Scientist: The target is a bacterial HTH arsR-type domain-containing protein.

Target sequence: MKYPSLPHAHDVQADLESIESGLCQAERFETVAELFKQLSDTTRLRIFWLLCHTEQCVINISALMEMSSPAVSHHLRVLRSCGLIVSRREGKEVYYRAADNPQAQLLHKTTEQVMAIACPE

Starting binder sequence: PRPEEIAPEAYRYVKSRWPGVTERQAVVFVGAAVVAAETDDVVDGLDALAEFALQLNAEAGDDNAEDRLDEAQFDRLKSIFFDFWDEVYEPLR

The predicted pose of the binder on its target:
Amino acid sequence: MKYPSLPHAHDVQADLESIESGLCQAERFETVAELFKQLSDTTRLRIFWLLCHTEQCVINISALMEMSSPAVSHHLRVLRSCGLIVSRREGKEVYYRAADNPQAQLLHKTTEQVMAIACPE
Amino acid sequence: PRPEEIAPEAYRYVKSRWPGVTERQAVVFVGAAVVAAETDDVVDGLDALAEFALQLNAEAGDDNAEDRLDEAQFDRLKSIFFDFWDEVYEPLR
């Protein structure tokens, strides 16, 4: 019995085989949950949003966020490690911007859409 | 590029470039250099430098207030870090 009866036999119309197959991909859920966890910090989300609209160095981000440079760099390290932003070096400066990948683009759009829904004008 | 080879070089370099650096501030610099060597990525090292500076400042109390890195001192460490990468690390890659 690959898909035994559930403890409670409620909805037999559900495709339990497909659902179980999806649930067995626990590593995919772990990857997604970690990404959401990293953006659950208000400050880090604001920095990510900023970098979706502009490319900036740490000094300028610090000024815009009214935070110290080391504190900003902490968030930049987290965002870079999860692939949401990229960097480029120019001399003795590093510039950061949102990555041009589907995950970063989706999260940027999702952030703005959720803001529009939850915080209407 | 091996961390055990980079750490002594980074220590000598920061002490030479900033004679007034405290031992704990120098450890921040050396730690960042090791991270950069481990990842072969100067930006990872720079980000580590900032993270370790934040931790140092959070740990600095009345007994070790001279260890704190203000914005100008951090910018100085950052400049020295890029020079170390270009003048010392890159030739060893």
């Amino acid at each position: 019995m690959k898909y035994p009866s559930l403890p409670h036999a409620h909805d037999v119309q559900a495709d339990l085989e497909s659902i179980e197959s999806g649930l067995c991909q626990a590593e995919r859920f772990e990857t997604v949950a970690e990404l959401f966890k990293q953006l659950s910090d208000t400050t880090r989300l604001r920095i990510f949003w900023l970098l979706c609209h502009t490319e900036q160095c740490v000094i300028n981000i610090s000024a815009l966020m009214e935070m110290s440079s080391p504190a900003v760099s902490h968030h930049l390290r987290v965002l870079r490690s999860c692939g949401l932003i990229v960097s480029r070096r120019e001399g003795k400066e590093v510039y950061y911007r949102a990555a041009d990948n589907p995950q970063a683009q989706l999260l940027h759009k999702t952030t703005e859409q959720v803001m529009a829904i939850a915080c209407p004008e | 590029p091996r961390p055990e080879e980079i750490a002594p070089e980074a220590y000598r370099y920061v002490k030479s470039r900033w004679p007034g650096v405290t031992e704990r501030q120098a450890v921040v610099f050396v730690g960042a250099a090791v991270v950069a060597a481990e990842t072969d990525d100067v930006v990872d090292g720079l980000d580590a430098l900032a993270e370790f500076a934040l931790q140092l400042n959070a740990e600095a109390g009345d007994d070790n207030a001279e260890d704190r890195l203000d914005e100008a001192q951090f910018d100085r460490l950052k400049s020295i870090f890029f020079d170390f990468w270009d003048e010392v690390y890159e030739p060893l890659r």

Colleague: All structures and effects here come from comparing computed predictions, not from measurements.

Scientist: What does the replacement D86T do in the binder's helix 4?

Colleague: The predicted effect is strongly negative. D86 forms a salt bridge with the target's R89, and with threonine the binder cannot be placed reliably. Losing that charge pair is a plausible cause. The starting design remains the reference, the best so far, on which each candidate is built.

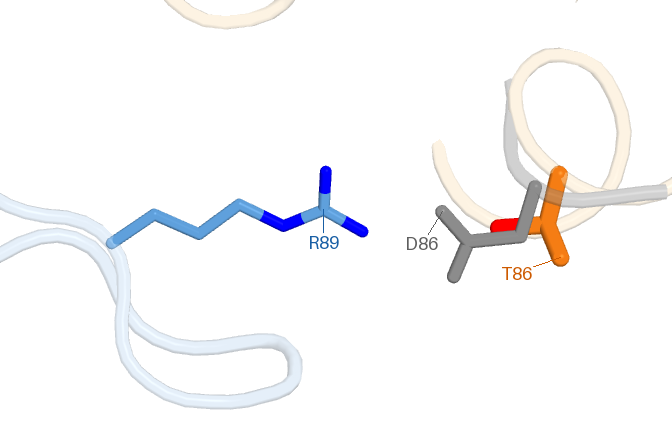
D86T beside target R89, with the old side chain gray, the new one orange and target residues blue. Each close-up shows one of several predicted models, with close polar atoms joined by dashes; a bond that most other predictions lack is treated as absent in the text.

Scientist: How about V42I together with D47E, in helix 3?

Colleague: This candidate is predicted to bind much more tightly and becomes the reference. V42 only grazes target R89, whereas the larger isoleucine rests against it. E47 keeps the aspartate's target partners, packing against R77, pairing with R80 and hydrogen bonding to Y96. Meanwhile, binder L46 eases off target V94, and binder K78 loses its salt bridge to target E93. Extra reach may help at either replaced position, but their contributions can't be separated.

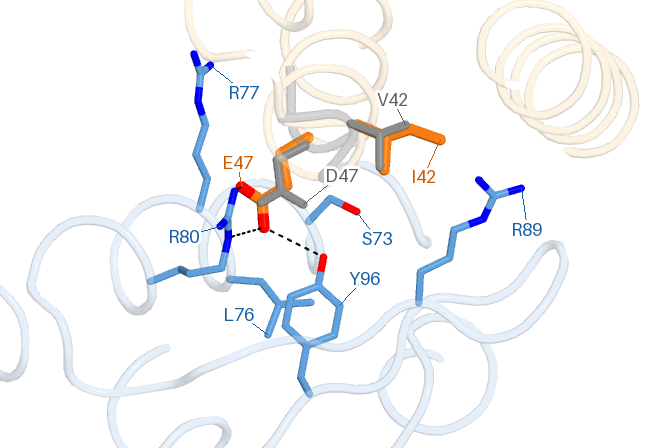
V42I and D47E among target residues including R77, R80, R89 and Y96.

Scientist: And V43D with L46F in the same helix?

Colleague: The pair is predicted to be highly deleterious. V43 nestles against the target's R80, S87 and V94, while L46 just brushes V94. With both replaced, no dependable bound arrangement emerges, and either could be responsible.

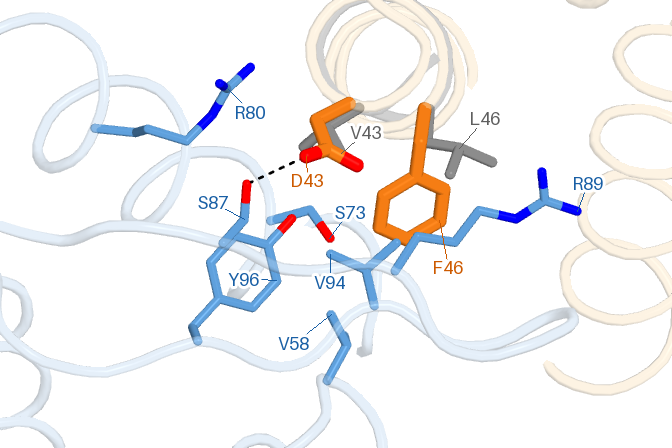
V43D and L46F with target residues including R80, S87 and V94.

Scientist: What about V43D alone?

Colleague: It is also predicted to bind far more weakly, again with no reliable placement, so it does the damage even without L46F. A carboxylate probably pays heavily for shedding water in a spot that suits a nonpolar side chain, even near target R80. V43 stays.

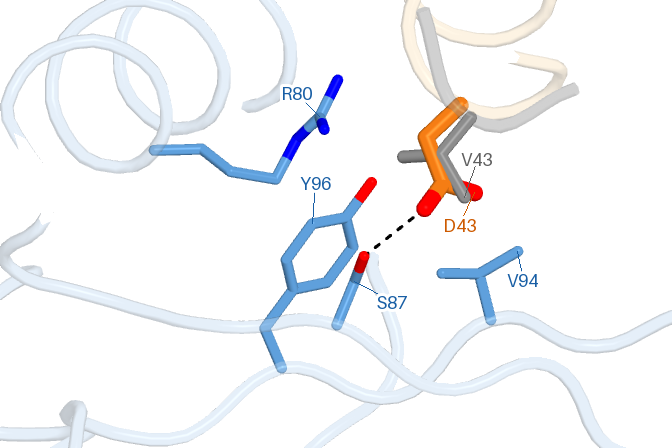
V43D near target R80, S87, V94 and Y96.

Scientist: Further along helix 3, what happens with A50T?

Colleague: The predicted effect is negative, so alanine is kept. A50 lies against target P70, and threonine touches S73 as well. The added contact may reflect crowding, with a branched side chain where the proteins approach closely.

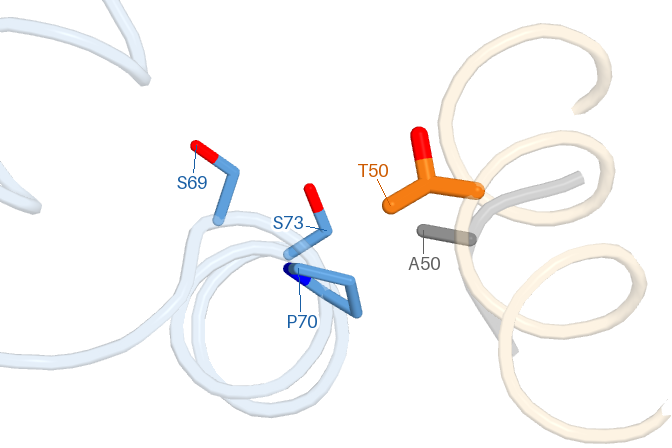
A50T facing target S69, P70 and S73.

Scientist: How does L46A fare?

Colleague: It is predicted to be deleterious and is dropped. Alanine gives up leucine's faint contact with target V94, while binder D44 gains a salt bridge to target R77. So slight a loss hardly explains the result; leucine may also support the binder's own packing.

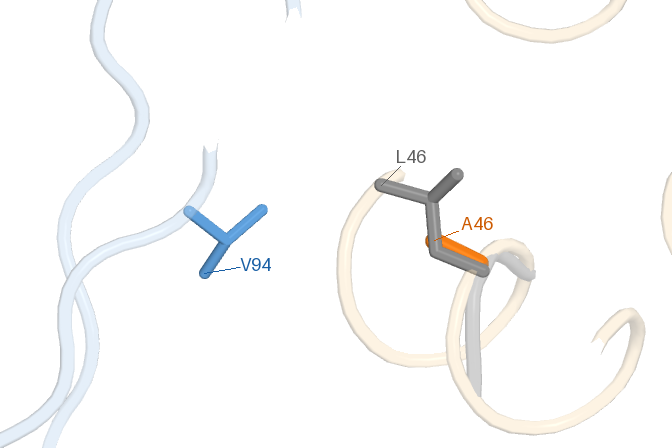
L46A beside target V94.

Scientist: What does K78Y do in helix 4?

Colleague: The predicted effect is positive, and Y78 joins I42 and E47 in the reference. The lysine has no persistent target contact in this background, while tyrosine lightly touches the target's V58 and V94. Its ring may suit those nonpolar residues better than a charge does, though the contacts are marginal.

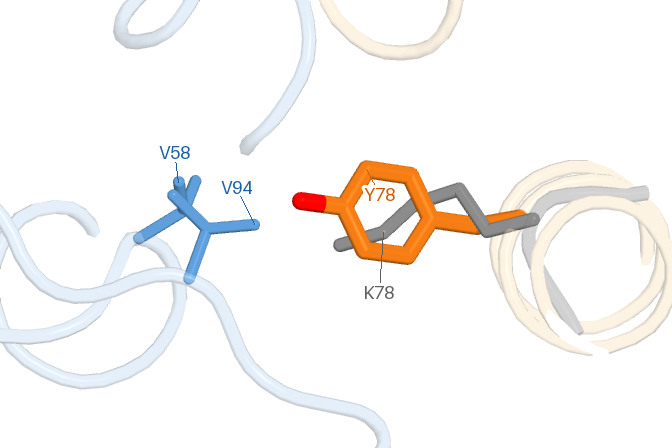
K78Y near target V58 and V94.

Scientist: Suppose D44E is combined with F82W?

Colleague: That candidate is predicted to bind much more weakly, so neither is kept. E44 retains the salt bridge to target R80 and adds one to R77. W82 covers the same target residues as phenylalanine: R89, K92, E93 and V94. Despite some gains elsewhere, binder D41 loses target R80, and binder S79 loses its hydrogen bonding to target K92. The larger side chains may shift the fit, but neither can be singled out.

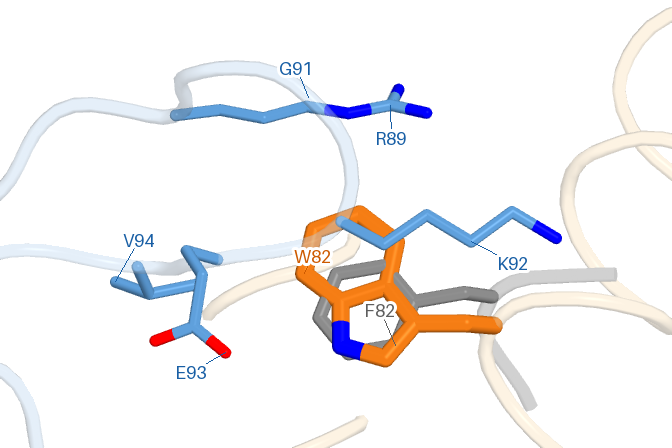
F82W against target R89, G91, K92, E93 and V94.

Scientist: And Y13F, in helix 1?

Colleague: It is predicted to be neutral, and the reference stands. Neither ring makes lasting contact with the target, which probably explains why the hydroxyl matters little. Binder F74 picks up target S69 without evident benefit.

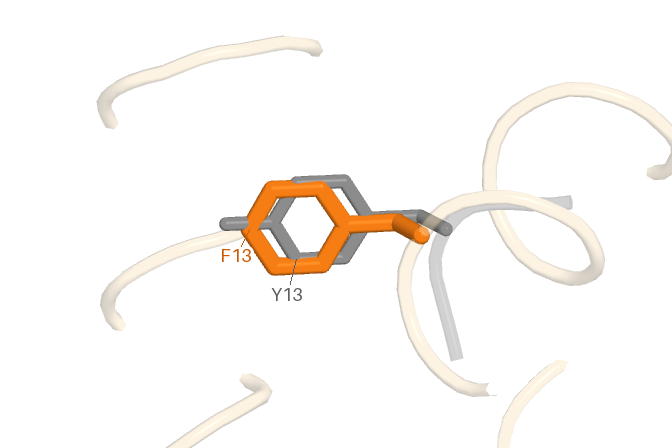
Y13F, with no target residue close enough to draw.

Scientist: What comes of F82Q?

Colleague: Binding is predicted to be weaker, so F82 stays. Glutamine hydrogen bonds to target R89 and the K92 backbone, but packs only against K92, whereas the ring spans R89, K92, E93 and V94. Binder S79 also stops hydrogen bonding to K92. The new polar contacts apparently cannot replace a broad aromatic face lying across the target's strands and loop.

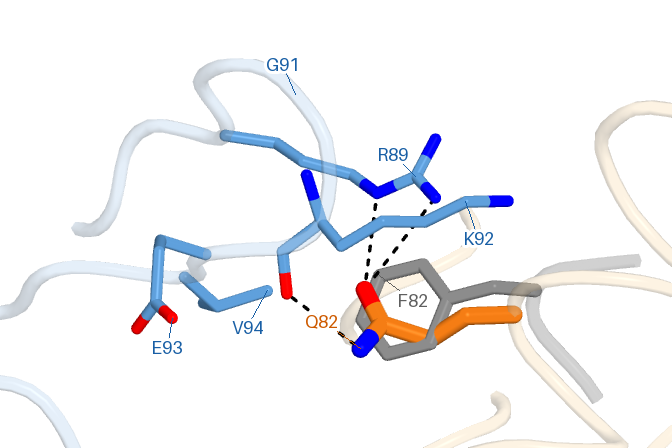
F82Q with target residues including R89, K92 and V94.

Scientist: What about R2E and A65G, both in binder loops?

Colleague: Predicted binding is essentially unchanged, and neither is carried forward. These positions have no regular target partner before or after, so they seem to have little influence on the interface.

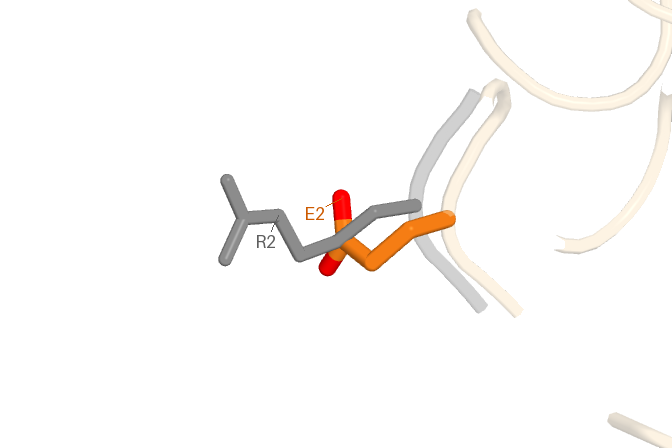
R2E, with no target residue within drawing distance.

Scientist: How do I42W and A50M do together?

Colleague: Their predicted effect is strongly negative, leaving the reference as it is. W42 reaches target V94 as well as R89, and M50 reaches target S73 as well as P70. Binder D44 switches from target R80 to R77, and binder S79 loses a backbone hydrogen bond with target K92. The bulk may displace helix 3, though which replacement matters more is unresolved.

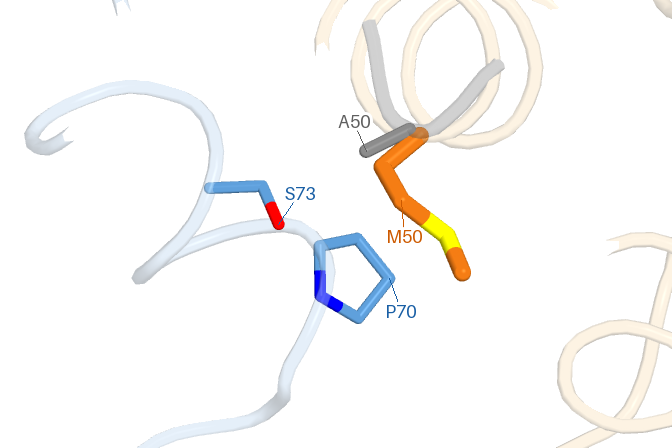
A50M beside target P70 and S73.

Scientist: And E47Y?

Colleague: It is predicted to be severely deleterious, so glutamate remains. Tyrosine lies against the target's L76, R77, R80 and Y96, but gives up the salt bridge to R80 and the hydrogen bond to Y96. Binder V43 and S79 lose contacts too. This site seems to need a carboxylate, which can both pair with arginine and accept a hydrogen bond.

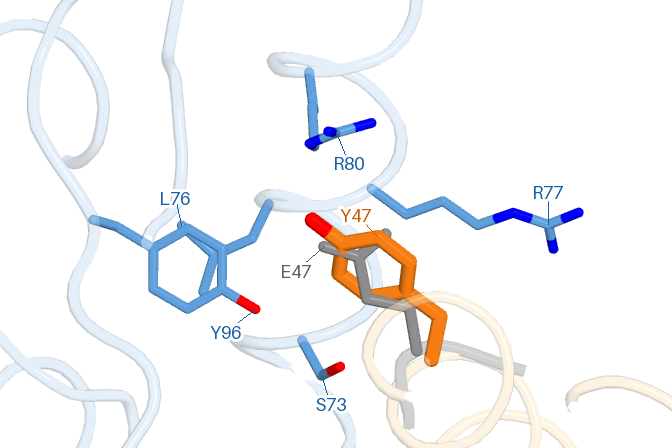
E47Y among target S73, L76, R77, R80 and Y96.

Scientist: What is the effect of A50V?

Colleague: The candidate is predicted to bind far more weakly and is set aside. Like threonine, valine adds target S73 to alanine's contact with P70. Binder F74 comes away from target P70, and binder F82 from target E93. Since polar and nonpolar replacements both do poorly, size is the likelier problem.

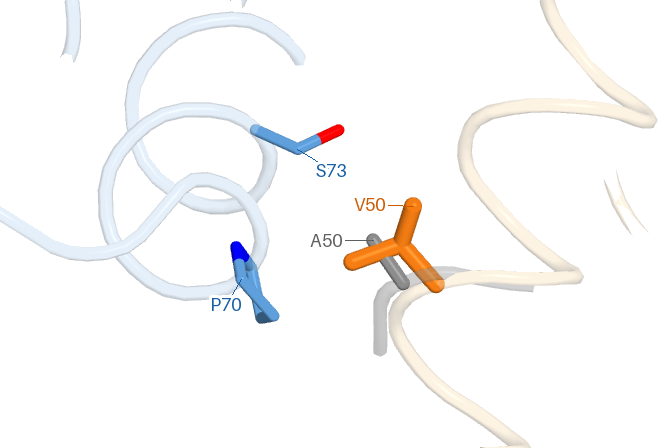
A50V facing target P70 and S73.

Scientist: In helix 4, how does D75L fare?

Colleague: It is predicted to be beneficial and enters the reference. The aspartate has no stable target partner, while leucine settles against target I59. Binder E71 also gains packing with target S68 and hydrogen bonds to S69, including its backbone. The new hydrophobic contact may help seat this end of the helix.

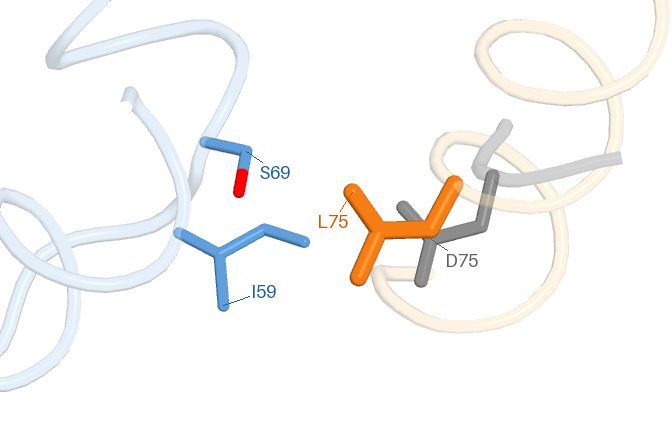
D75L near target I59 and S69.

Scientist: What happens with V43W?

Colleague: The predicted effect is large and negative, so valine is retained. Tryptophan keeps the target's R80, S87 and V94 and extends to R88 and R89. However, its binder neighbours suffer: D41 loses its salt bridge to R80, I42 its packing with R89, and E47 its hydrogen bond to target Y96. The ring is probably too big to fit without disturbing them.

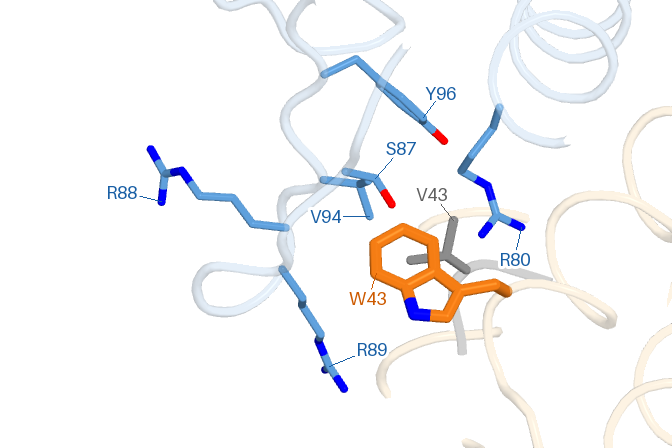
V43W among target R80, S87, R88, R89, V94 and Y96.

Scientist: And V43I paired with F74Y?

Colleague: Together they are predicted to be neutral, and the reference holds. I43 still meets target S87 and V94 but leaves R80, which also loses binder D41. Y74 sits against target S69 and P70 just as phenylalanine does. Both conservative replacements look tolerable, although opposing effects could be cancelling.

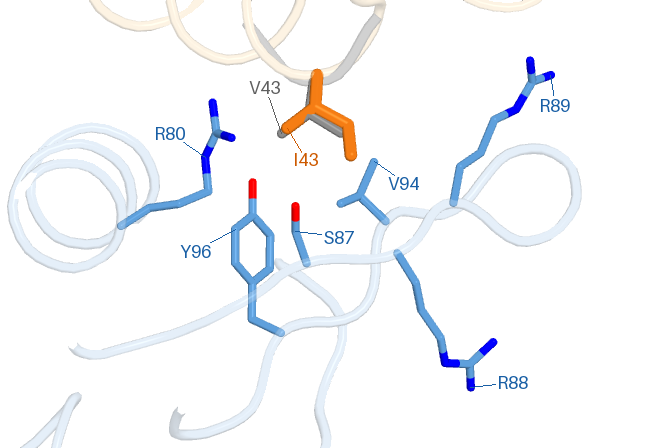
V43I with target residues including R80, S87 and V94.

Scientist: What does D83Y do?

Colleague: It makes no appreciable predicted difference and isn't adopted. The salt bridge to target K92 gives way to ring packing against that lysine. Binder D86 now pairs with K92, while binder S79 loses its hydrogen bond to it. These exchanges may roughly balance.

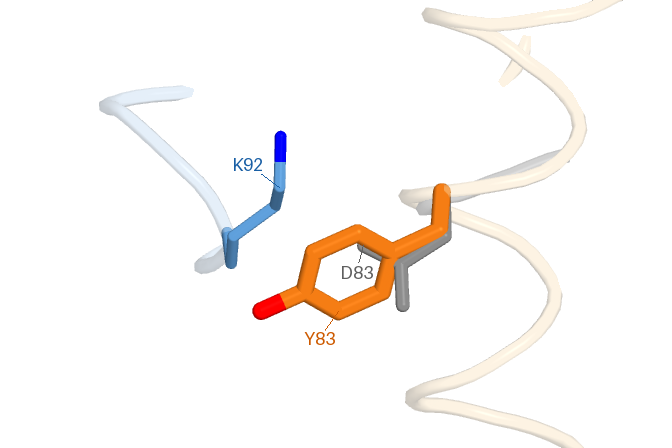
D83Y beside target K92.

Scientist: How about D44Y with F74I?

Colleague: Much weaker binding is predicted, and neither is kept. Y44 leans on target R77 and R80 in place of the salt bridge to R80. I74 keeps target P70 but loses S69, and binder E71 loses its packing with S68 and S69 and its hydrogen bond to the S69 backbone. The missing charge, the missing ring at 74, or both could be responsible.

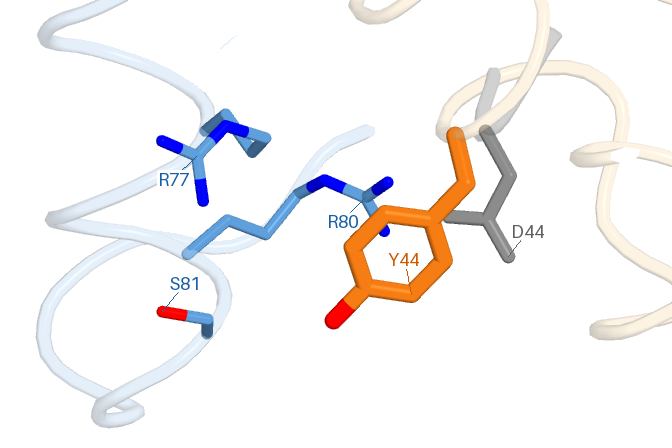
D44Y near target R77, R80 and S81.

Scientist: Which candidate is best overall?

Colleague: The one carrying V42I, D47E, D75L and K78Y. It is predicted to bind much more tightly than the starting design, with a confidently modelled interface.

Its sequence: PRPEEIAPEAYRYVKSRWPGVTERQAVVFVGAAVVAAETDDIVDGLEALAEFALQLNAEAGDDNAEDRLDEAQFLRLYSIFFDFWDEVYEPLR

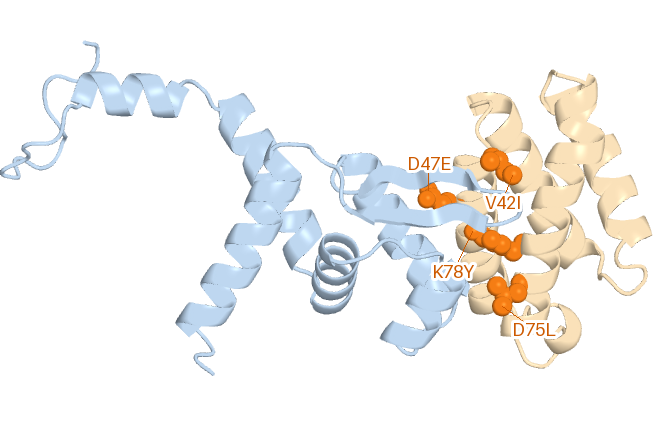
The whole final complex, with the target pale blue, the binder pale orange and side chains that differ from the start as orange spheres.

Scientist: So what does this target want from a binder?

Colleague: The predictions favor acidic side chains facing its basic ones, mostly from binder helices 3 and 4. Binder D41, D44 and E47 gather around target R80, with E47 also bonding to target Y96. Binder E51 meets target H74 and R77, and binder D86 pairs with target R89. The charges at 47 and 86 look especially important, whereas 83 tolerates tyrosine.

They also favor nonpolar side chains of fitting size: isoleucine at 42, valine or perhaps isoleucine at 43, leucine at 46, and phenylalanine at 82 over the target's strands. Leucine at 75 suits target I59, and tyrosine at 78 suits the surface by target V58 and V94. Around target S69 and P70, the binder offers hydrogen bonds from E71, a ring at 74 and a small alanine at 50.

They argue against enlarging 50, putting aspartate or tryptophan at 43, trading the ring at 82 for glutamine, or removing the carboxylates at 47 and 86. A larger side chain that touches more of the target can still lower predicted binding, particularly when its neighbours lose their contacts.